# A nanobody against a DUF4398 domain-containing protein from Leptospirillum ferriphilum

The target, a DUF4398 domain-containing protein or possibly one domain of it: MGEVCRRGGVLLSMILLIFSGCAQTESLAGNHQAARLDFQRQGKELEKKAFRDSARSEHIKAALLYSDAATLLLKAAQESSLLGNTVRVERETRLAAHDFVKASDESLKAGDFGSSQ

The starting nanobody: QVQLQESGGGLVQAGGSLRLSCAASGNVSSIDLVGWYRQAPGKEREFVAGILKSKTGYADSVKGRFTISRDNAKNTVYLQMNSLKPEDTAVYYCAAFSMSLLALYWGQGTQVTVSS

The site is a largely helical surface. Binder L33, F47 and L52 cover a mostly nonpolar patch around target I60 and L64, while F97, M99 and L102 of CDR3 lie along target F100 to L108. Binder framework residue R45 forms a salt bridge with target D68.

Structures and outcomes here are computed rather than measured, so every effect on binding is a prediction. Each mutant is made from, and compared with, the parent sequence, meaning the best design so far. Numbering is sequential along each chain and follows no antibody scheme.

## L33I

L33I pushes predicted binding upward. In CDR1, leucine rests against target I60, A63 and L64, whereas isoleucine meets L64 and S107. The two are similar in size and hydrophobicity, so the earlier branch in isoleucine probably gives a better fit. The change is carried forward.

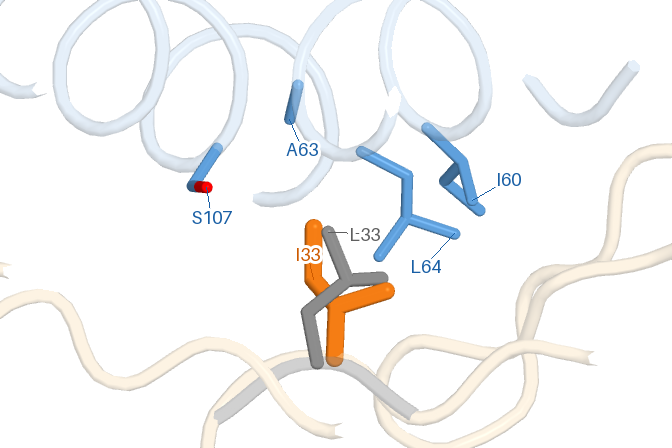
L33I beside target I60, A63, L64 and S107, with the old side chain gray, the new one orange and target residues blue. These views use one predicted model apiece and draw its polar contacts as dashes; some don't hold up in repeat predictions, and the text doesn't count them.

## G57E

The G57E mutant's modeled engagement with the target intensifies greatly. This CDR2 glycine only grazes target I60; glutamate lies against E58 and I60 and hydrogen-bonds to the backbone of H59, I60 and K61. Its carboxylate plausibly caps exposed amide groups at the start of a helix. Binder Y37 loses its hydrogen bond to target L64, and binder W106 leaves target D68, but E57 joins the parent sequence.

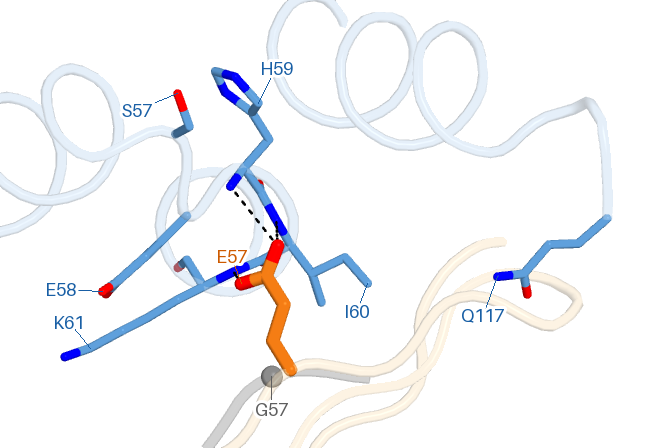
G57E with target residues S57 through K61.

## M99F

If M99F is applied to the binder, binding is expected to drop sharply. The CDR3 methionine spans target S104, S107 and L108, but phenylalanine reaches only the serines. Binder I33 and K55 also lose the contacts they now have with target I60 and Q117, respectively. A rigid ring may follow this helix less well than a flexible chain.

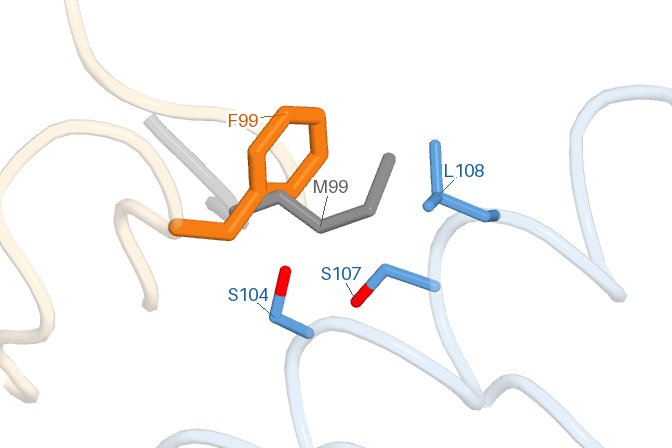
M99F with target S104, S107 and L108.

## K55V

K55V pushes predicted binding steeply downward. The CDR2 lysine lies along target G114 and Q117, while valine touches I60 and G114. The salt bridge from binder R45 to target D68 also disappears, suggesting that the short, branched replacement alters how the nanobody sits.

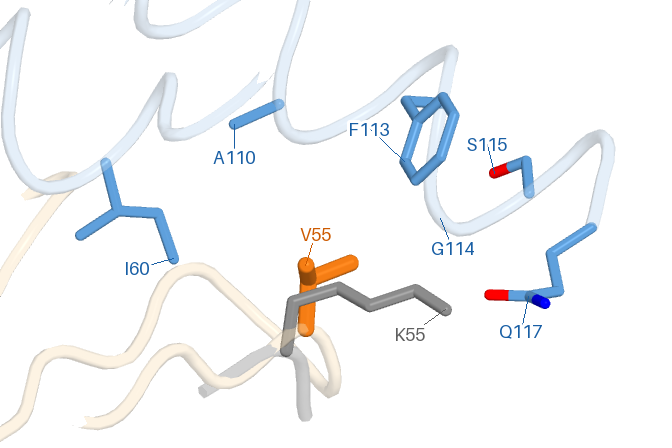
K55V with target I60, G114, Q117 and nearby residues.

## E57H

The E57H mutant's computed engagement fades severely. Histidine yields no reliable model of the complex, so its contacts are unknown. A bulky, mostly neutral ring is presumably a poor substitute for the carboxylate that bonds to the target backbone from H59 to K61.

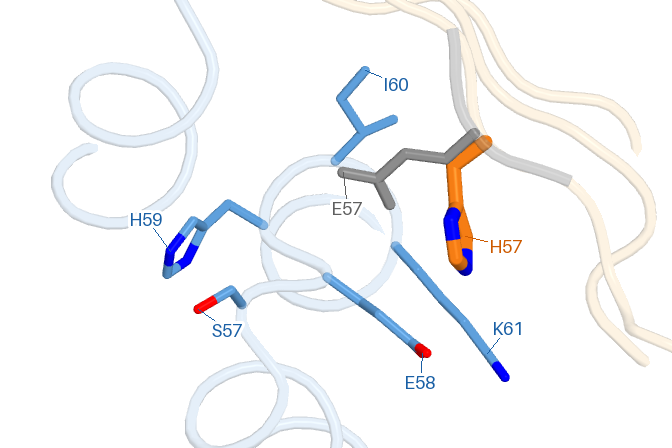
E57H with target residues S57 through K61.

## S54L+F97H

With S54L+F97H, binding is predicted to go down. In CDR2, leucine forfeits the hydrogen bond from S54 to target Q117. In CDR3, the more polar histidine keeps target S67 and A103 but loses F100 and S104. A new hydrogen bond from binder D32 to target S107 apparently fails to compensate, and either change could be responsible.

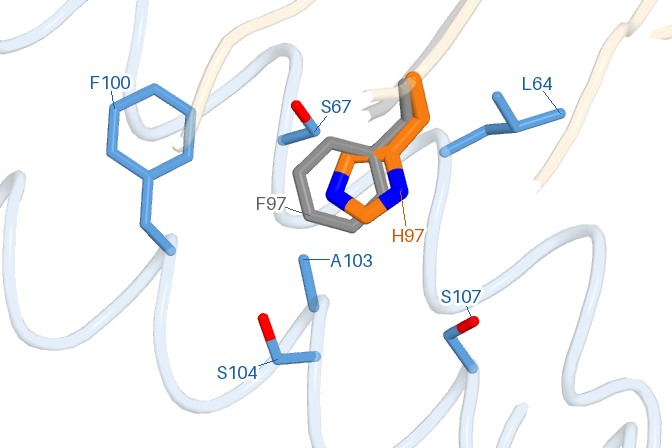
F97H with target S67, F100, A103 and S104.

## G35R

G35R drives predicted binding far downward. The CDR1 glycine sits just within reach of target L64, and with arginine the complex has no dependable arrangement. There is probably too little room here for a long, charged side chain.

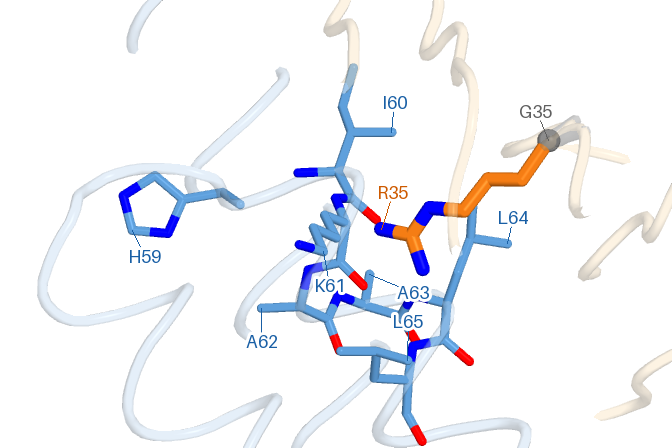
G35R laid onto the parent sequence's pose, with target residues H59 through L65.

## M99L+L102I

The M99L+L102I mutant's modeled engagement weakens greatly. Leucine at binder position 99 keeps target S104 and L108 but misses S107, and isoleucine at 102 still meets target F100. Both changes preserve hydrophobic character, which suggests that shape matters in CDR3, although their effects cannot be separated.

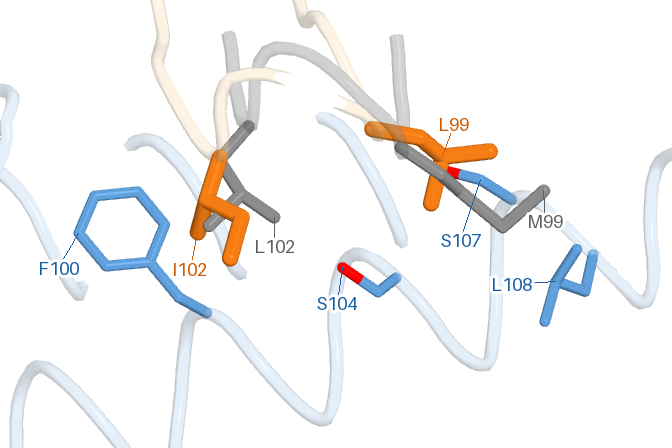
M99L+L102I with target F100, S104, S107 and L108.

## G50R

If G50R is introduced, binding is expected to fall steeply. This CDR2 glycine makes only glancing contact with target I60, and the mutant cannot be placed with confidence. Arginine likely crowds the nonpolar patch and brings a charge that is costly to bury.

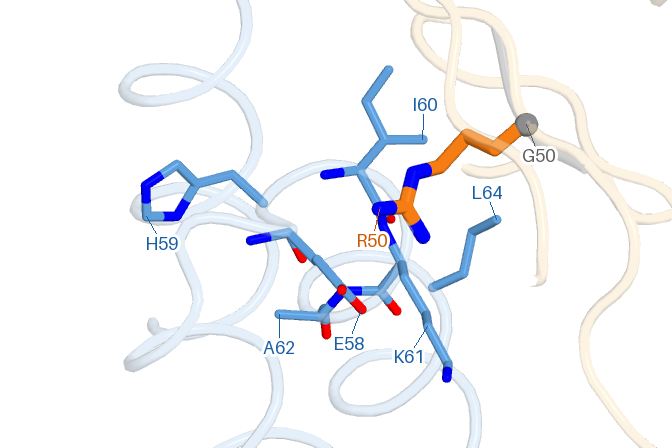
G50R laid onto the parent sequence's pose, near target I60, K61 and L64.

## L52Q+L104S

L52Q+L104S pushes predicted binding downward. In CDR2, glutamine retains target I60 and S107 and adds hydrogen bonds to the S107 side chain and backbone. In CDR3, serine trades packing against target S67 and D68 for a hydrogen bond to T71. Binder Y37 and K55 also gain bonds to the target backbone. The new polar contacts may not repay the cost of shedding water and losing leucine surface.

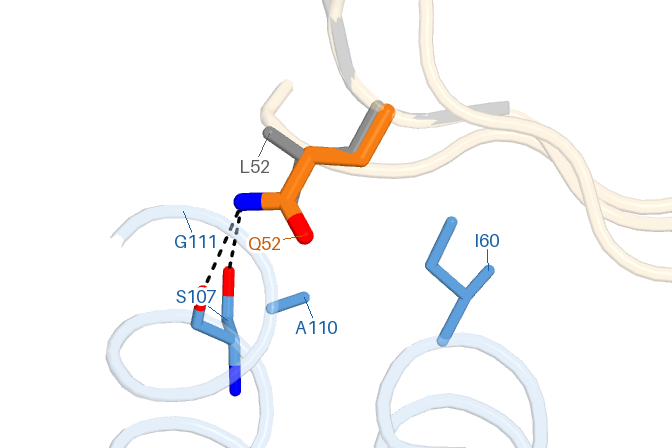
L52Q with target I60, S107, A110 and G111.

## S54G+A103S

The S54G+A103S mutant's computed engagement fades. Glycine removes the hydrogen bond from binder S54 to target Q117, and neighboring K55 leaves Q117 too. Binder position 103 only brushes target F100, whether alanine or serine. A looser CDR2 is a plausible cause, but neither change is tested alone.

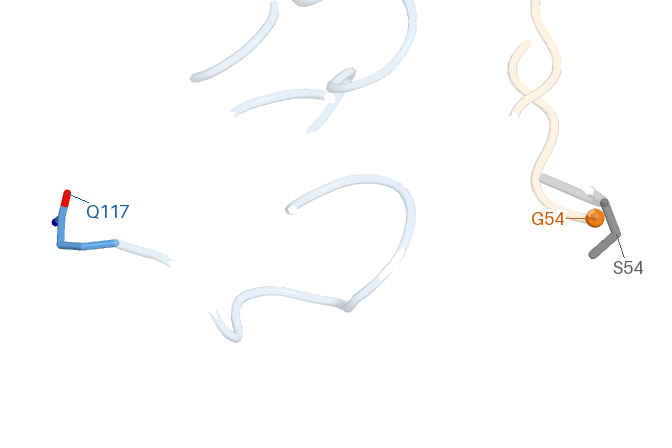
S54G with target Q117.

## M99I

With M99I, binding is predicted to decline. Isoleucine keeps target S104 and S107 but loses L108. Binder F97 also parts from target S104, and binder K55 from target G114 and Q117. As with the other replacements here, the inference is that unbranched methionine best spans this stretch of helix.

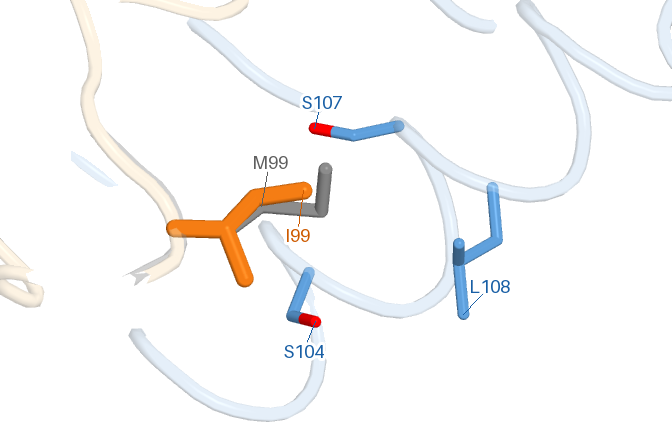
M99I with target S104, S107 and L108.

## F97L+A103D

F97L+A103D moves predicted binding downward. Leucine keeps target S67 and picks up A63, but gives up F100, A103 and S104. The binder's new aspartate, like the alanine before it, hardly reaches target F100. The contacts point toward the missing ring, though this pair alone cannot establish that.

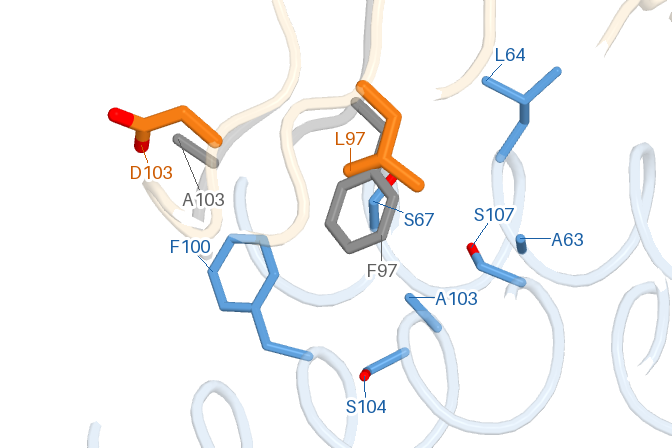
F97L+A103D with target A63, S67, F100, A103 and S104.

## G50Y+L102V

The G50Y+L102V mutant's modeled engagement falls away sharply. No trustworthy complex emerges to show what becomes of the contacts with target I60 and F100. Crowding by tyrosine at binder position 50 would agree with the G50R result, but the shorter valine may contribute.

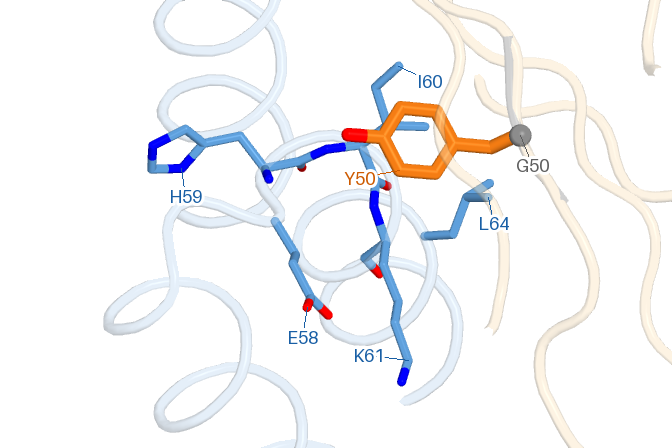
G50Y laid onto the parent sequence's pose, near target I60, K61 and L64.

## G35F

If G35F is applied, binding is expected to go far down. The mutant's placement is uncertain, so no new contacts can be assigned. A nonpolar ring might seem suited to nearby target L64, yet it fares much as arginine does, implying that bulk is the problem.

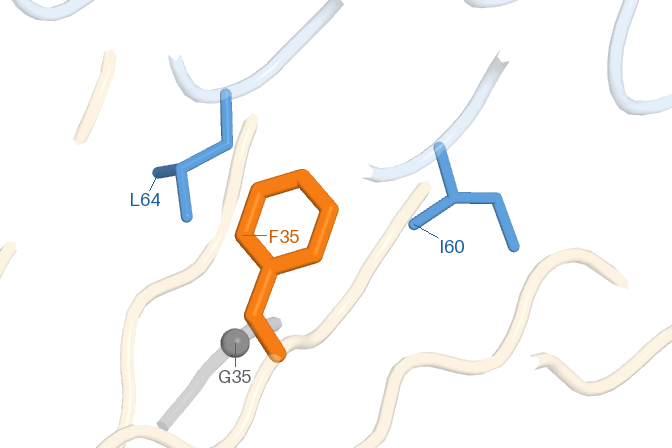
G35F with target I60 and L64.

## L52I+E57G

L52I+E57G pushes predicted binding strongly downward. Isoleucine retains target I60 and S107 and adds A110, while the return to glycine erases the hydrogen bonds to the target backbone from H59 to K61. Given the large effect of G57E alone, the reversion probably dominates; the effect of L52I is unresolved.

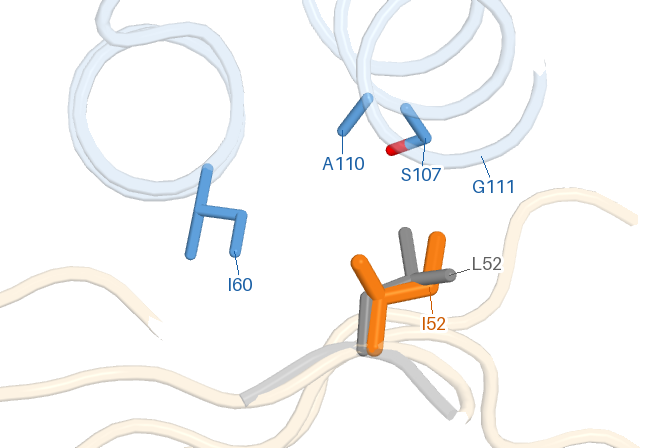
L52I with target I60, S107, A110 and G111.

## I33V+L102K

The I33V+L102K mutant's computed engagement intensifies. Valine keeps target L64 while releasing I60 and S107. Lysine lies against target F100 as leucine does, perhaps using its hydrocarbon stem and leaving its charge in water. Binder K55 loses target Q117, so that contact appears dispensable. The contacts do not explain the gain, and both changes enter the parent sequence together.

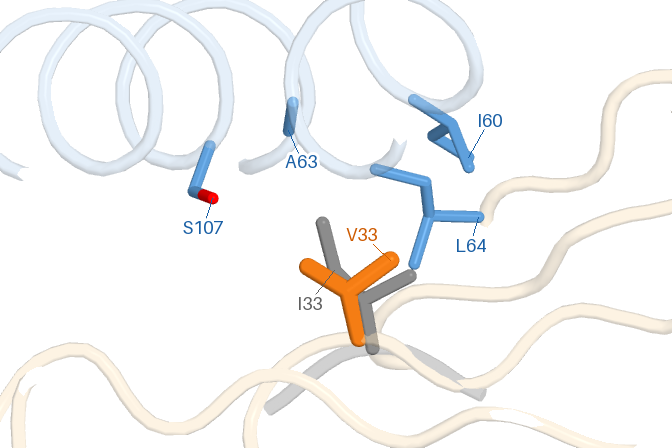
I33V with target I60, A63, L64 and S107.

## F97L

If F97L alone is applied to the new parent sequence, predicted binding drops sharply. Leucine again meets target A63 and S67 but loses F100, A103 and S104, and binder M99 slips off target L108. Here the loss belongs to position 97, where the broad ring seems to bridge neighboring helical surfaces.

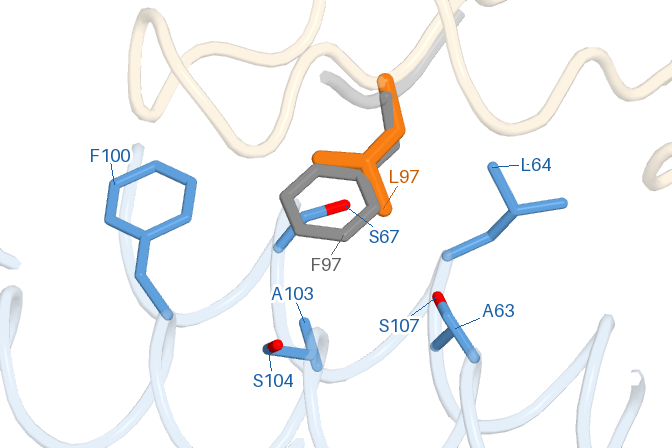
F97L with target A63, S67, F100, A103 and S104.

## G50L

G50L sends predicted binding far downward. Replacing the glycine beside target I60 again leaves no convincing model of the complex. Charged, aromatic and aliphatic replacements all share this result, so lack of space is the simplest reading.

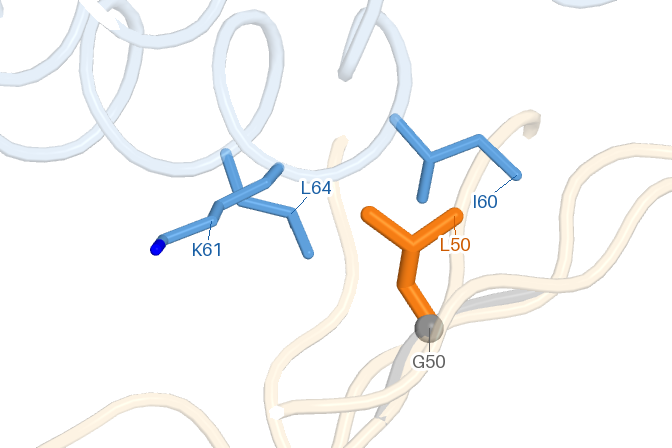
G50L laid onto the parent sequence's pose, with target I60, K61 and L64.

## L33V+G57E+L102K

The best design overall comes from the I33V+L102K mutant: QVQLQESGGGLVQAGGSLRLSCAASGNVSSIDVVGWYRQAPGKEREFVAGILKSKTEYADSVKGRFTISRDNAKNTVYLQMNSLKPEDTAVYYCAAFSMSLKALYWGQGTQVTVSS

It differs from the start by L33V+G57E+L102K and is predicted to bind far better, with a confidently modeled interface.

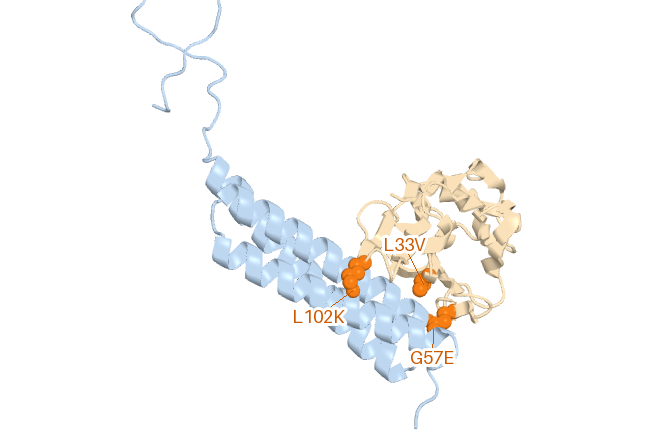
The final complex, with the target pale blue, the binder pale orange and the side chains of L33V+G57E+L102K as orange spheres.

## What this target wants from a binder

The predictions favor glutamate at binder position 57, hydrogen-bonded to the target backbone from H59 to K61. In CDR3 they favor phenylalanine at 97, reaching target S67, F100, A103 and S104, and flexible methionine at 99, spanning target S104, S107 and L108.

Around these anchors, binder V33, Y37, F47 and L52 cover the patch at target I60 and L64, with a beta-branched residue favored at 33. Lysine at binder position 102 suits target F100, at least alongside V33. Binder L104 and R45 meet target D68 by packing and a salt bridge, respectively, and binder E44 pairs with target K49, although the framework contacts are not tested directly. The predictions also support keeping binder K55 and, less certainly, S54.

They disfavor large side chains in place of binder G35 and G50, branched or aromatic residues at 99, and a smaller residue at 97. They also disfavor making binder L52 and L104 polar together, even when that adds hydrogen bonds.